A binder for this site on a helix-turn-helix transcriptional regulator from Agathobaculum has to meet several kinds of chemistry at once. The surface is mostly helical and mixes nonpolar side chains with long, charged ones, while the adjoining loops offer backbone groups for hydrogen bonding. Covering the nonpolar parts without leaving the polar ones buried and unpaired is the problem facing our binder, a 114-residue nanobody. Every structure and every effect on binding here comes from a computational model, not from measurement.

Target: MYGSKYKIIYPALEAWMRANRVSISRLAEMSGVSETTMQNYAYGRHDPRLSLCRRLVELTGIPFEELFNEK

Starting nanobody: DVQLQESGGGLVQAGGSLRLSCAASGSISSLYAMGWWRQAPGKEREFVARILLGIGTYLADSVKGRFTISIDSAENTLALQMNRLKPEDTAVYYCFAFNSRSYWGQGTQVTVSS

Predicted starting complex, target first:
């Protein structure tokens, strides 16, 4: 069985994406960053810049503390 | 290069209805989302509702079933229909637009009396 080696580390973001049927590629487009950049943030390889954090909070409507909670 | 103008706020008794409007102008064809946030006295600004253009709508749990968000594309006007209003809905309501950058209106006051 072949599966993904990567896991989105922000549960609230992942749930929001699933509920709205928004892919990482689409989220990147909407946020004004490359798909690779968004993958790096979502998978926890890089910390997002404050400007991206603000954009994601405003786009999703999820408070910063909840949106970027890794648990 | 996106301008937002809210209207429709006012004073209403609990259980009543109001309809907020937001006229958008400028470079609006590039928007990914439009919506509403609100701020009550002494509280942080909180999300109310948004439309992801071409995808769908989302409302905060506190307003689901009472509020409806819509866009009139012919007039480039975002609307928020607010029914069964409660005193806790009292706030300044801000129109919001997003295209990788955020745009905010000046706000319109909604006051719900008991």
């Amino acid at each position: 069985m072949y599966g993904s080696k990567y896991k989105i580390i922000y549960p609230a973001l992942e749930a929001w994406m699933r509920a709205n049927r928004v892919s990482i590629s689409r989220l990147a487009e909407m946020s004004g960053v490359s798909e690779t950049t968004m993958q790096n943030y979502a998978y926890g390889r890089h910390d997002p810049r404050l400007s991206l954090c603000r954009r994601l909070v405003e786009l999703t409507g999820i408070p910063f503390e909840e949106l970027f909670n890794e648990k | 290069d996106v301008q937002l103008q809210e209207s429709g706020g006012g004073l209403v008794q609990a259980g009543g209805s109001l309809r907020l409007s937001c006229a958008a102008s400028g470079s609006i064809s590039s928007l990914y989302a439009m919506g509403w946030w609100r701020q009550a006295p002494g509280k942080e600004r909180e999300f109310v509702a948004r439309i992801l253009l071409g995808i769908g709508t989302y409302l905060a749990d506190s307003v689901k079933g009472r509020f409806t968000i819509s866009i009139d594309s012919a007039e480039n006007t975002l609307a928020l229909q607010m029914n069964r209003l409660k005193p806790e809905d009292t706030a300044v309501y801000y129109c919001f637009a997003f295209n990788s950058r955020s745009y905010w209106g000046q706000g319109t006051q909604v006051t719900v009396s008991s």

Numbering runs sequentially along each chain, without an antibody scheme. At the outset, the nanobody's CDR1 lies against target Glu29 and Met30, CDR2 meets Trp16, Asn20 and Leu59, and CDR3 meets Arg55, Glu58 and Leu59. Framework aromatics cover the target's Val57, Glu58 and Gly61. Each variant is a change to the nanobody, made on the best design so far and carried forward only if it improves on it.

L52Y replaces a CDR2 leucine that rests against target Trp16 and Asn20. Relative to the starting design, it is predicted to weaken the interaction. The model cannot place this variant reliably, so there are no new contacts to read, but a long, rigid phenol may not fit where the leucine sits.

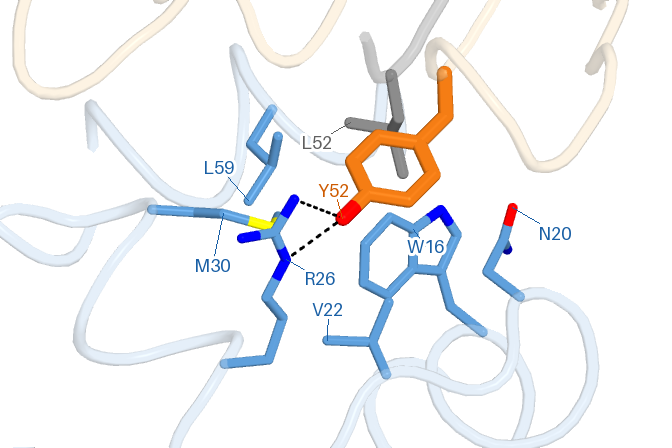
L52Y near target Trp16 and Asn20, with the old side chain gray, the new one orange and target residues blue. Only one of the repeated predictions is pictured each time, with dashes for its possible hydrogen bonds; the text counts only contacts that most of the models share.

A33V enlarges a CDR1 alanine that only grazes target Leu59. When it is modeled, the complex is destabilized, and no dependable binding arrangement emerges. Perhaps there is too little room for two more methyl groups.

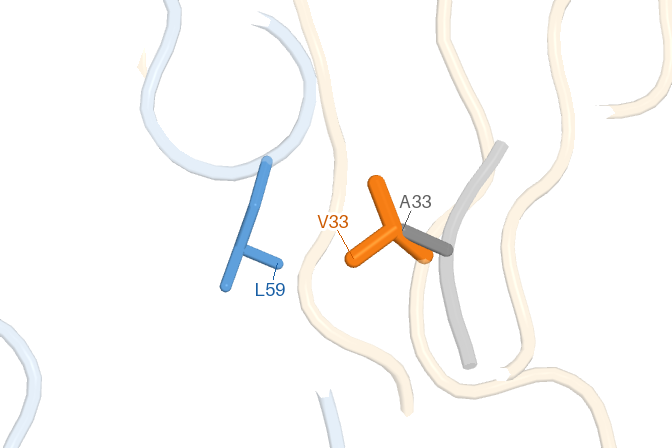
A33V beside target Leu59.

S102M changes a CDR3 serine that hydrogen-bonds to target Glu58. With it in place, the target is predicted to be engaged less well than by the starting design. The docking is again uncertain, though methionine has no hydroxyl to offer the carboxylate, which could account for the loss.

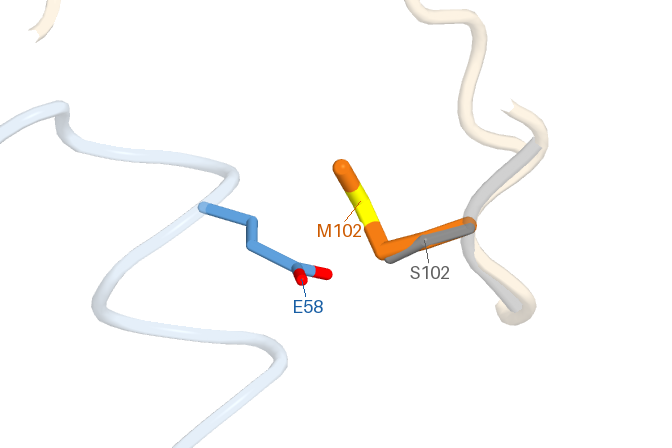
S102M near target Glu58, with the variant laid onto the earlier design's pose.

R50N shortens a CDR2 arginine that hydrogen-bonds to target Asn20 and to the backbone of Leu59. We'd expect this variant to bind more strongly than the starting design, and it becomes the best design so far. Asparagine keeps the Leu59 bond and gives up the one to Asn20. Meanwhile the nanobody's Ile55 settles against Asn20, and its Ser100 gains bonds to the backbone of target Met30 and Gly32. Removing the long side chain probably lets the loops seat more closely.

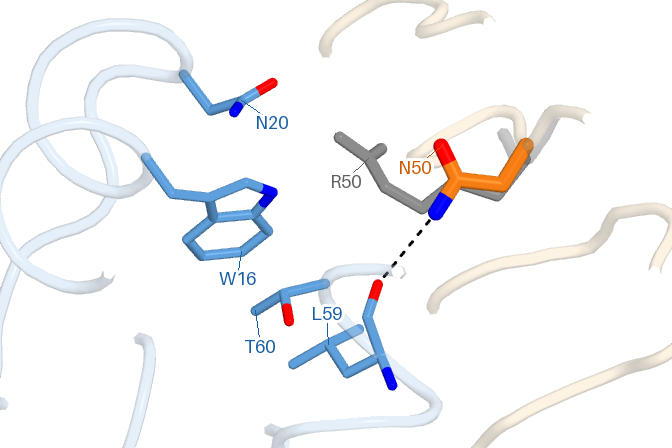
R50N among target Trp16, Asn20, Leu59 and Thr60.

F96L replaces a CDR3 phenylalanine that lies against target Glu58. It makes the predicted interaction stronger than that of the best design so far, and is kept. Leucine touches the same glutamate, so the contacts don't explain the gain, although a smaller, more flexible side chain may fit it more comfortably.

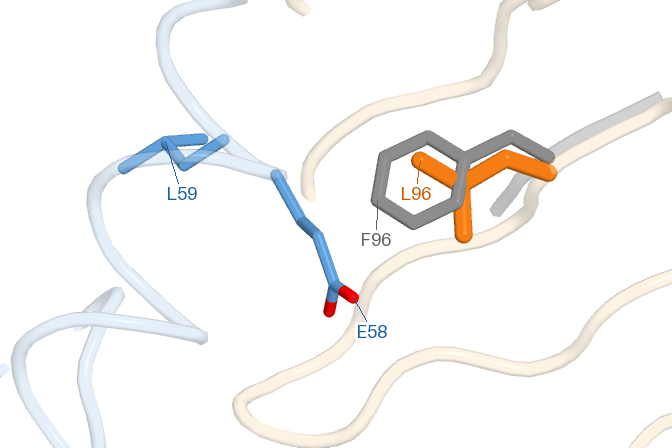
F96L beside target Glu58 and Leu59.

Y32W enlarges the CDR1 tyrosine, which now lies across target Arg26, Glu29 and Met30. The modeled complex is greatly destabilized, and the nanobody has no well-defined position on the target. The indole may be too broad for a spot that accommodates a single ring.

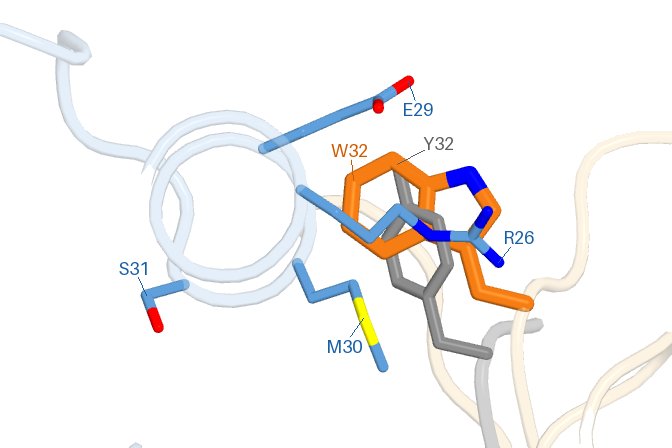
Y32W by target Arg26, Glu29, Met30 and Ser31.

S100G strips the side chain from a well-connected CDR3 serine. Its hydroxyl bonds to the backbone of target Met30 and Gly32, and its own backbone bonds to Met30 and Arg55. With glycine in place, predicted engagement is worse than for the best design so far. Only the backbone bond to Met30 survives, and in this setting nothing appears to make up for the others.

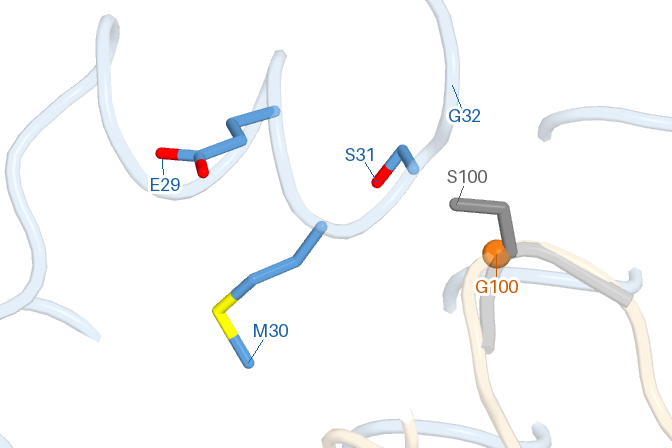
S100G beside target Glu29, Met30, Ser31 and Gly32.

L52I alters the shape, but not the size, of the leucine against target Trp16 and Asn20. We'd expect weaker binding from this variant. Isoleucine still touches Trp16 but loses Asn20. Since it branches nearer the backbone, it may fill this space less well, which suggests that being nonpolar is not enough here.

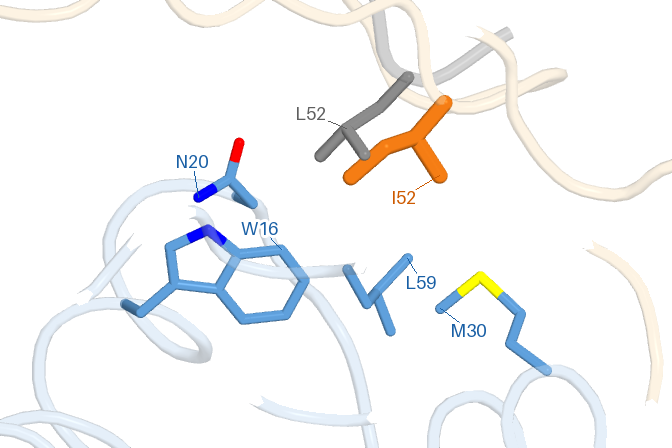
L52I among target Trp16, Asn20, Met30 and Leu59.

Y58K changes a CDR2 tyrosine that has no persistent contact with the target. Relative to the best design so far, it is predicted to strengthen the interaction, and it joins R50N and F96L. The lysine only brushes target Thr60 and Gly61 and shows no salt bridge, so the contacts offer little explanation.

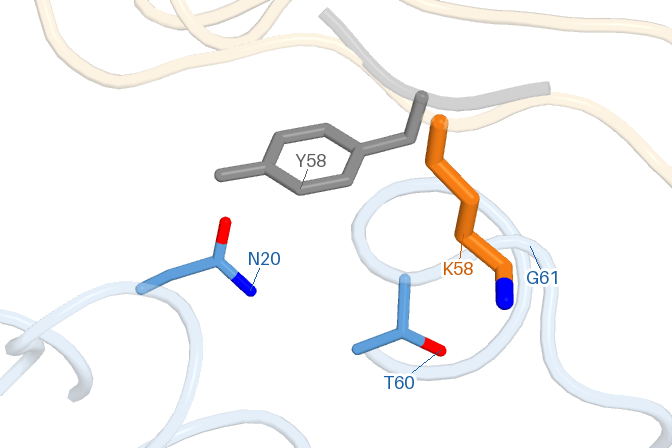
Y58K near target Asn20, Thr60 and Gly61.

Y32W and S102T come together in one variant, replacing the tyrosine on target Arg26, Glu29 and Met30 and the serine bonded to Glu58. When the pair is modeled, the complex is greatly destabilized. Tryptophan keeps Glu29 and Met30 but loses Arg26, and threonine bonds to Arg55 in place of Glu58. The nanobody's Ser100 loses its hydroxyl bonds to the backbone of target Glu29 and Met30, while its Phe98 picks up Glu58 and its Asn99 backbone reaches Arg55, as though CDR3 has shifted. Tryptophan alone was very costly earlier, so it is the likelier cause, but the threonine's share is unknown.

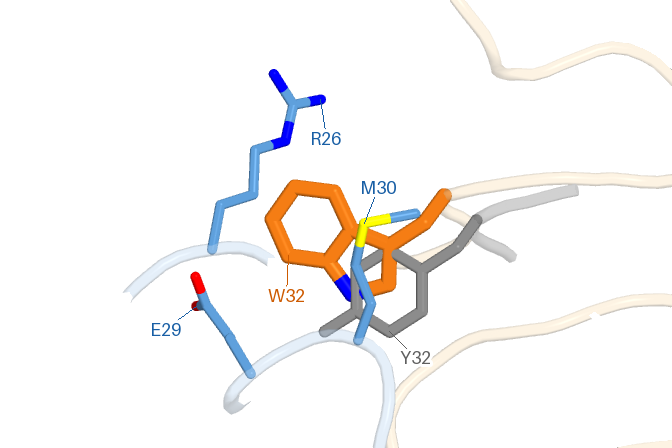
Y32W, from the double variant, against target Arg26, Glu29 and Met30.

S100Y puts a large ring in place of the serine, whose hydroxyl now bonds to the backbone of target Glu29, Met30 and Gly32. With it in place, the target is predicted to be engaged less well. The tyrosine leans on Gly32 and bonds through its backbone to Arg55, and the nanobody's Phe98 gains Glu58, but all of the serine's bonds are gone. A hydroxyl at the far end of a ring presumably cannot serve backbone groups so close by.

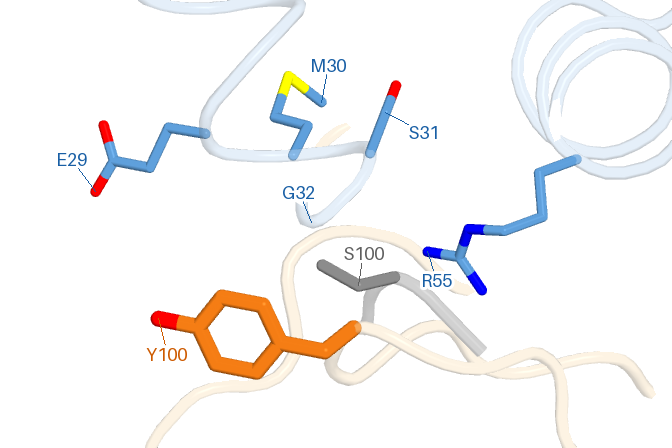
S100Y near target Glu29, Met30, Gly32 and Arg55.

F98I replaces a CDR3 phenylalanine resting on target Arg55 and Leu59. We'd expect binding on par with the best design so far, which therefore stands. Isoleucine keeps both contacts and adds Glu58, and the nanobody's Asn99 backbone bonds to Arg55. However, its Tyr32 loses target Arg26, Leu52 loses Asn20, and Ser100 loses Glu29. The gains and losses seem to cancel.

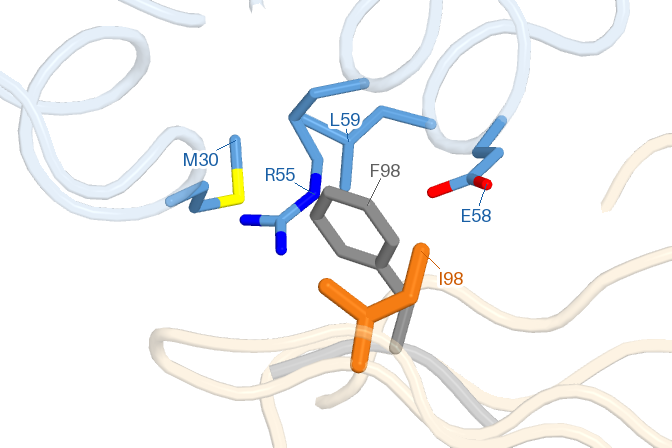
F98I among target Met30, Arg55, Glu58 and Leu59.

Y32F removes just the hydroxyl from the tyrosine lying across target Arg26, Glu29 and Met30. It makes the predicted interaction neither stronger nor weaker, and the tyrosine stays. Phenylalanine touches the same residues, suggesting that the ring does the work.

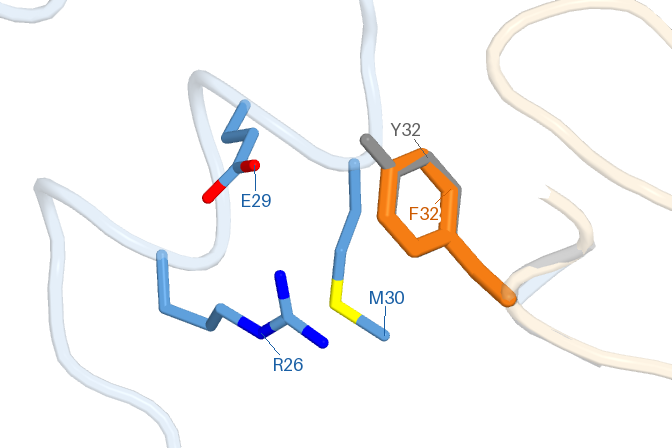
Y32F against target Arg26, Glu29 and Met30.

L52F puts an aromatic ring in place of the leucine on target Trp16 and Asn20. When it is modeled, the complex is greatly destabilized and yields no trustworthy docking. With tyrosine and isoleucine also falling short, the simplest reading is that this spot suits leucine's particular shape.

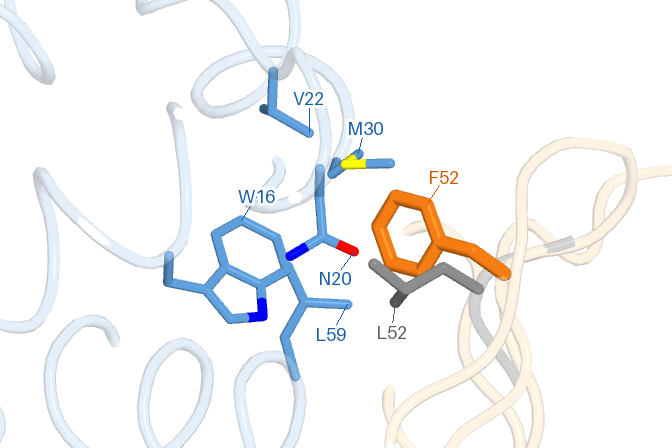
L52F near target Trp16, Asn20, Val22 and Met30.

N50R restores the original arginine in place of the asparagine bonded to the backbone of target Leu59. With it in place, predicted engagement is far worse than for the best design so far, and the model settles on no clear arrangement. Arginine did dock in the starting design, so it may be even harder to accommodate alongside the nanobody's Leu96 and Lys58.

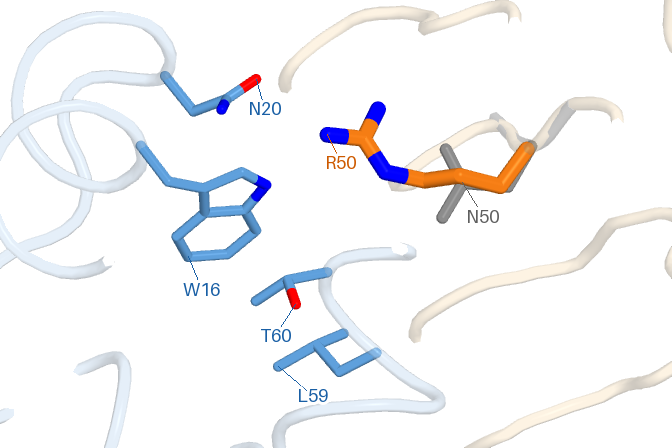
N50R near target Trp16, Asn20, Leu59 and Thr60, with the variant laid onto the earlier design's pose.

F98I and S100G together replace the phenylalanine on target Arg55 and Leu59 and the serine bonded to the backbone of Glu29, Met30 and Gly32. We'd expect this variant to bind more strongly than the best design so far, and both substitutions are carried forward. Ile98 touches Arg55, Glu58 and Leu59, while the Gly100 backbone bonds to both Met30 and Arg55. The nanobody's Tyr32 gains a hydrogen bond to target Glu29 and its Ser102 gains one to Arg55, although Leu52 loses Asn20.

Separately, F98I was neutral and S100G, on an earlier design, was unfavorable, so the gain seems to belong to the pair. Glycine's backbone freedom may pay only once the smaller residue at 98 lets CDR3 resettle.

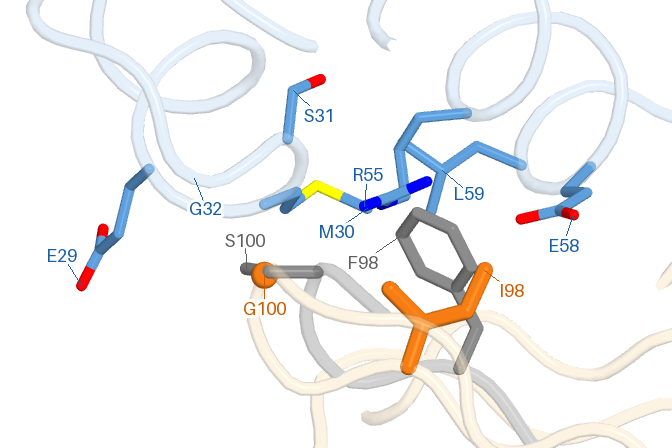
F98I and S100G among target Met30, Gly32, Arg55, Glu58 and Leu59.

Y32V and S102Q replace the tyrosine that covers target Glu29 and Met30 and bonds to Glu29, along with the serine bonded to Arg55 and Glu58. Relative to the best design so far, they make the predicted interaction much weaker. Valine reaches only Met30. Glutamine keeps the Arg55 bond but merely rests against Glu58, and the nanobody's Ile98 loses Arg55. Both of the target's contacted glutamates thus lose a hydrogen bond, and either substitution could be responsible.

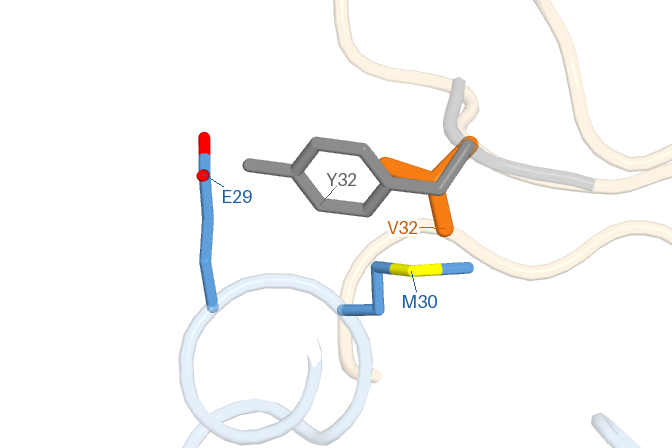
Y32V, from the double variant, near target Glu29 and Met30.

Y32F is tried again, now that the tyrosine hydrogen-bonds to target Glu29 as well as covering it and Met30. The modeled complex is essentially unaffected, and tyrosine is retained. Phenylalanine gives up the bond but adds contact with Arg26, so the hydroxyl looks dispensable even when it has a partner.

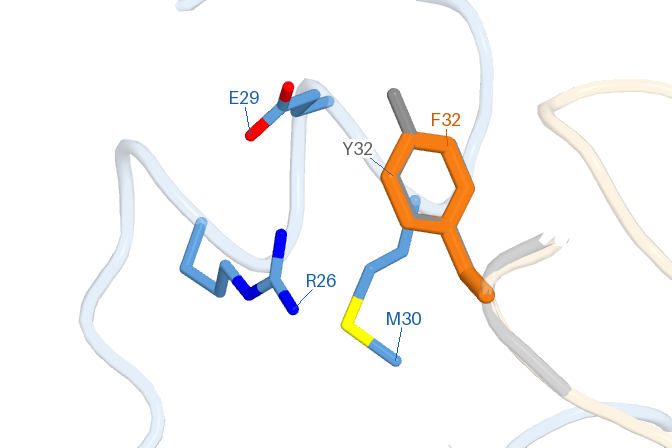
Y32F beside target Arg26, Glu29 and Met30.

G56S adds a hydroxyl-bearing side chain at a CDR2 glycine with no lasting target contact. With it in place, the target is predicted to be engaged about as well as before, and glycine stays. The serine bonds to target Asn20, and the nanobody's Leu52 and Ile55 both reach Met30. Its Gly100, however, loses the backbone bond to Met30, which may offset those gains.

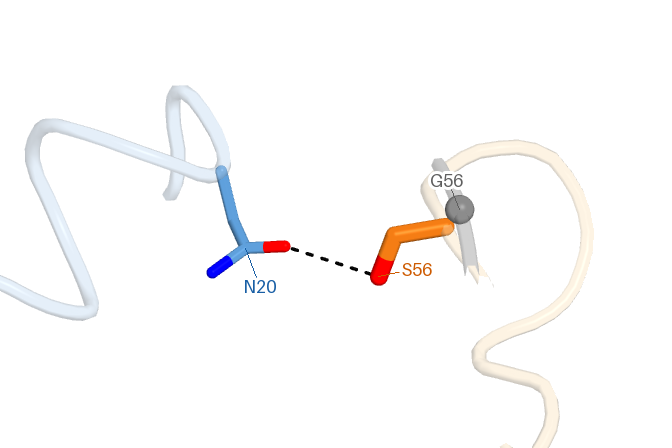
G56S beside target Asn20.

The best design overall carries R50N, Y58K, F96L, F98I and S100G. It is predicted to bind far better than the starting nanobody, and its interface is modeled with confidence.

Final nanobody: DVQLQESGGGLVQAGGSLRLSCAASGSISSLYAMGWWRQAPGKEREFVANILLGIGTKLADSVKGRFTISIDSAENTLALQMNRLKPEDTAVYYCLAINGRSYWGQGTQVTVSS

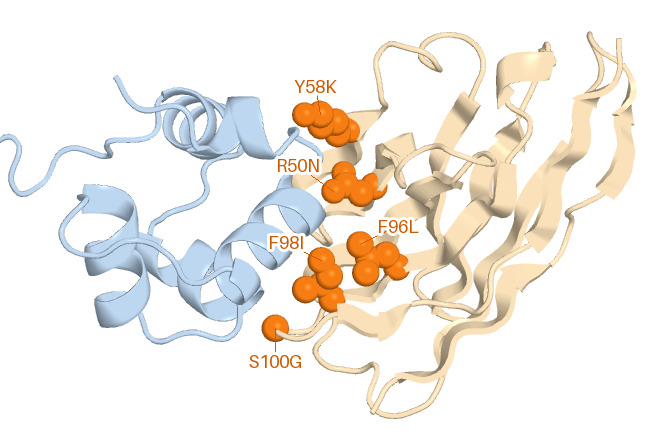
The whole final complex, with the target pale blue, the nanobody pale orange and the side chains that differ from the start as orange spheres.

For this target, the predictions favor compact side chains at the center of the interface. Target Arg55, Glu58 and Leu59 are covered by aliphatic Leu96 and Ile98 on the nanobody, flanked by framework Trp37 and Trp104, with Phe47 on target Gly61. Position 50 does better with a short polar asparagine that bonds to the Leu59 backbone, and position 102 with a serine that bridges Arg55 and Glu58. Position 100 needs close hydrogen bonds to the backbone around target Met30, made by serine when 98 is phenylalanine or, better, by glycine paired with Ile98.

Around that center, the predictions favor a single aromatic ring, tyrosine or phenylalanine, at nanobody position 32 over target Glu29 and Met30. They favor leucine at 52 against target Trp16, with the nanobody's Ile55 covering Asn20 and Val22 nearby, and lysine over tyrosine at 58, for unclear reasons.

What they disfavor is mostly bulk or the wrong shape: tryptophan at 32, valine at 33, arginine at 50, a ring or isoleucine at 52, tyrosine at 100 and methionine at 102. A new hydrogen bond does not guarantee a predicted gain, and neighboring CDR3 substitutions are best judged together.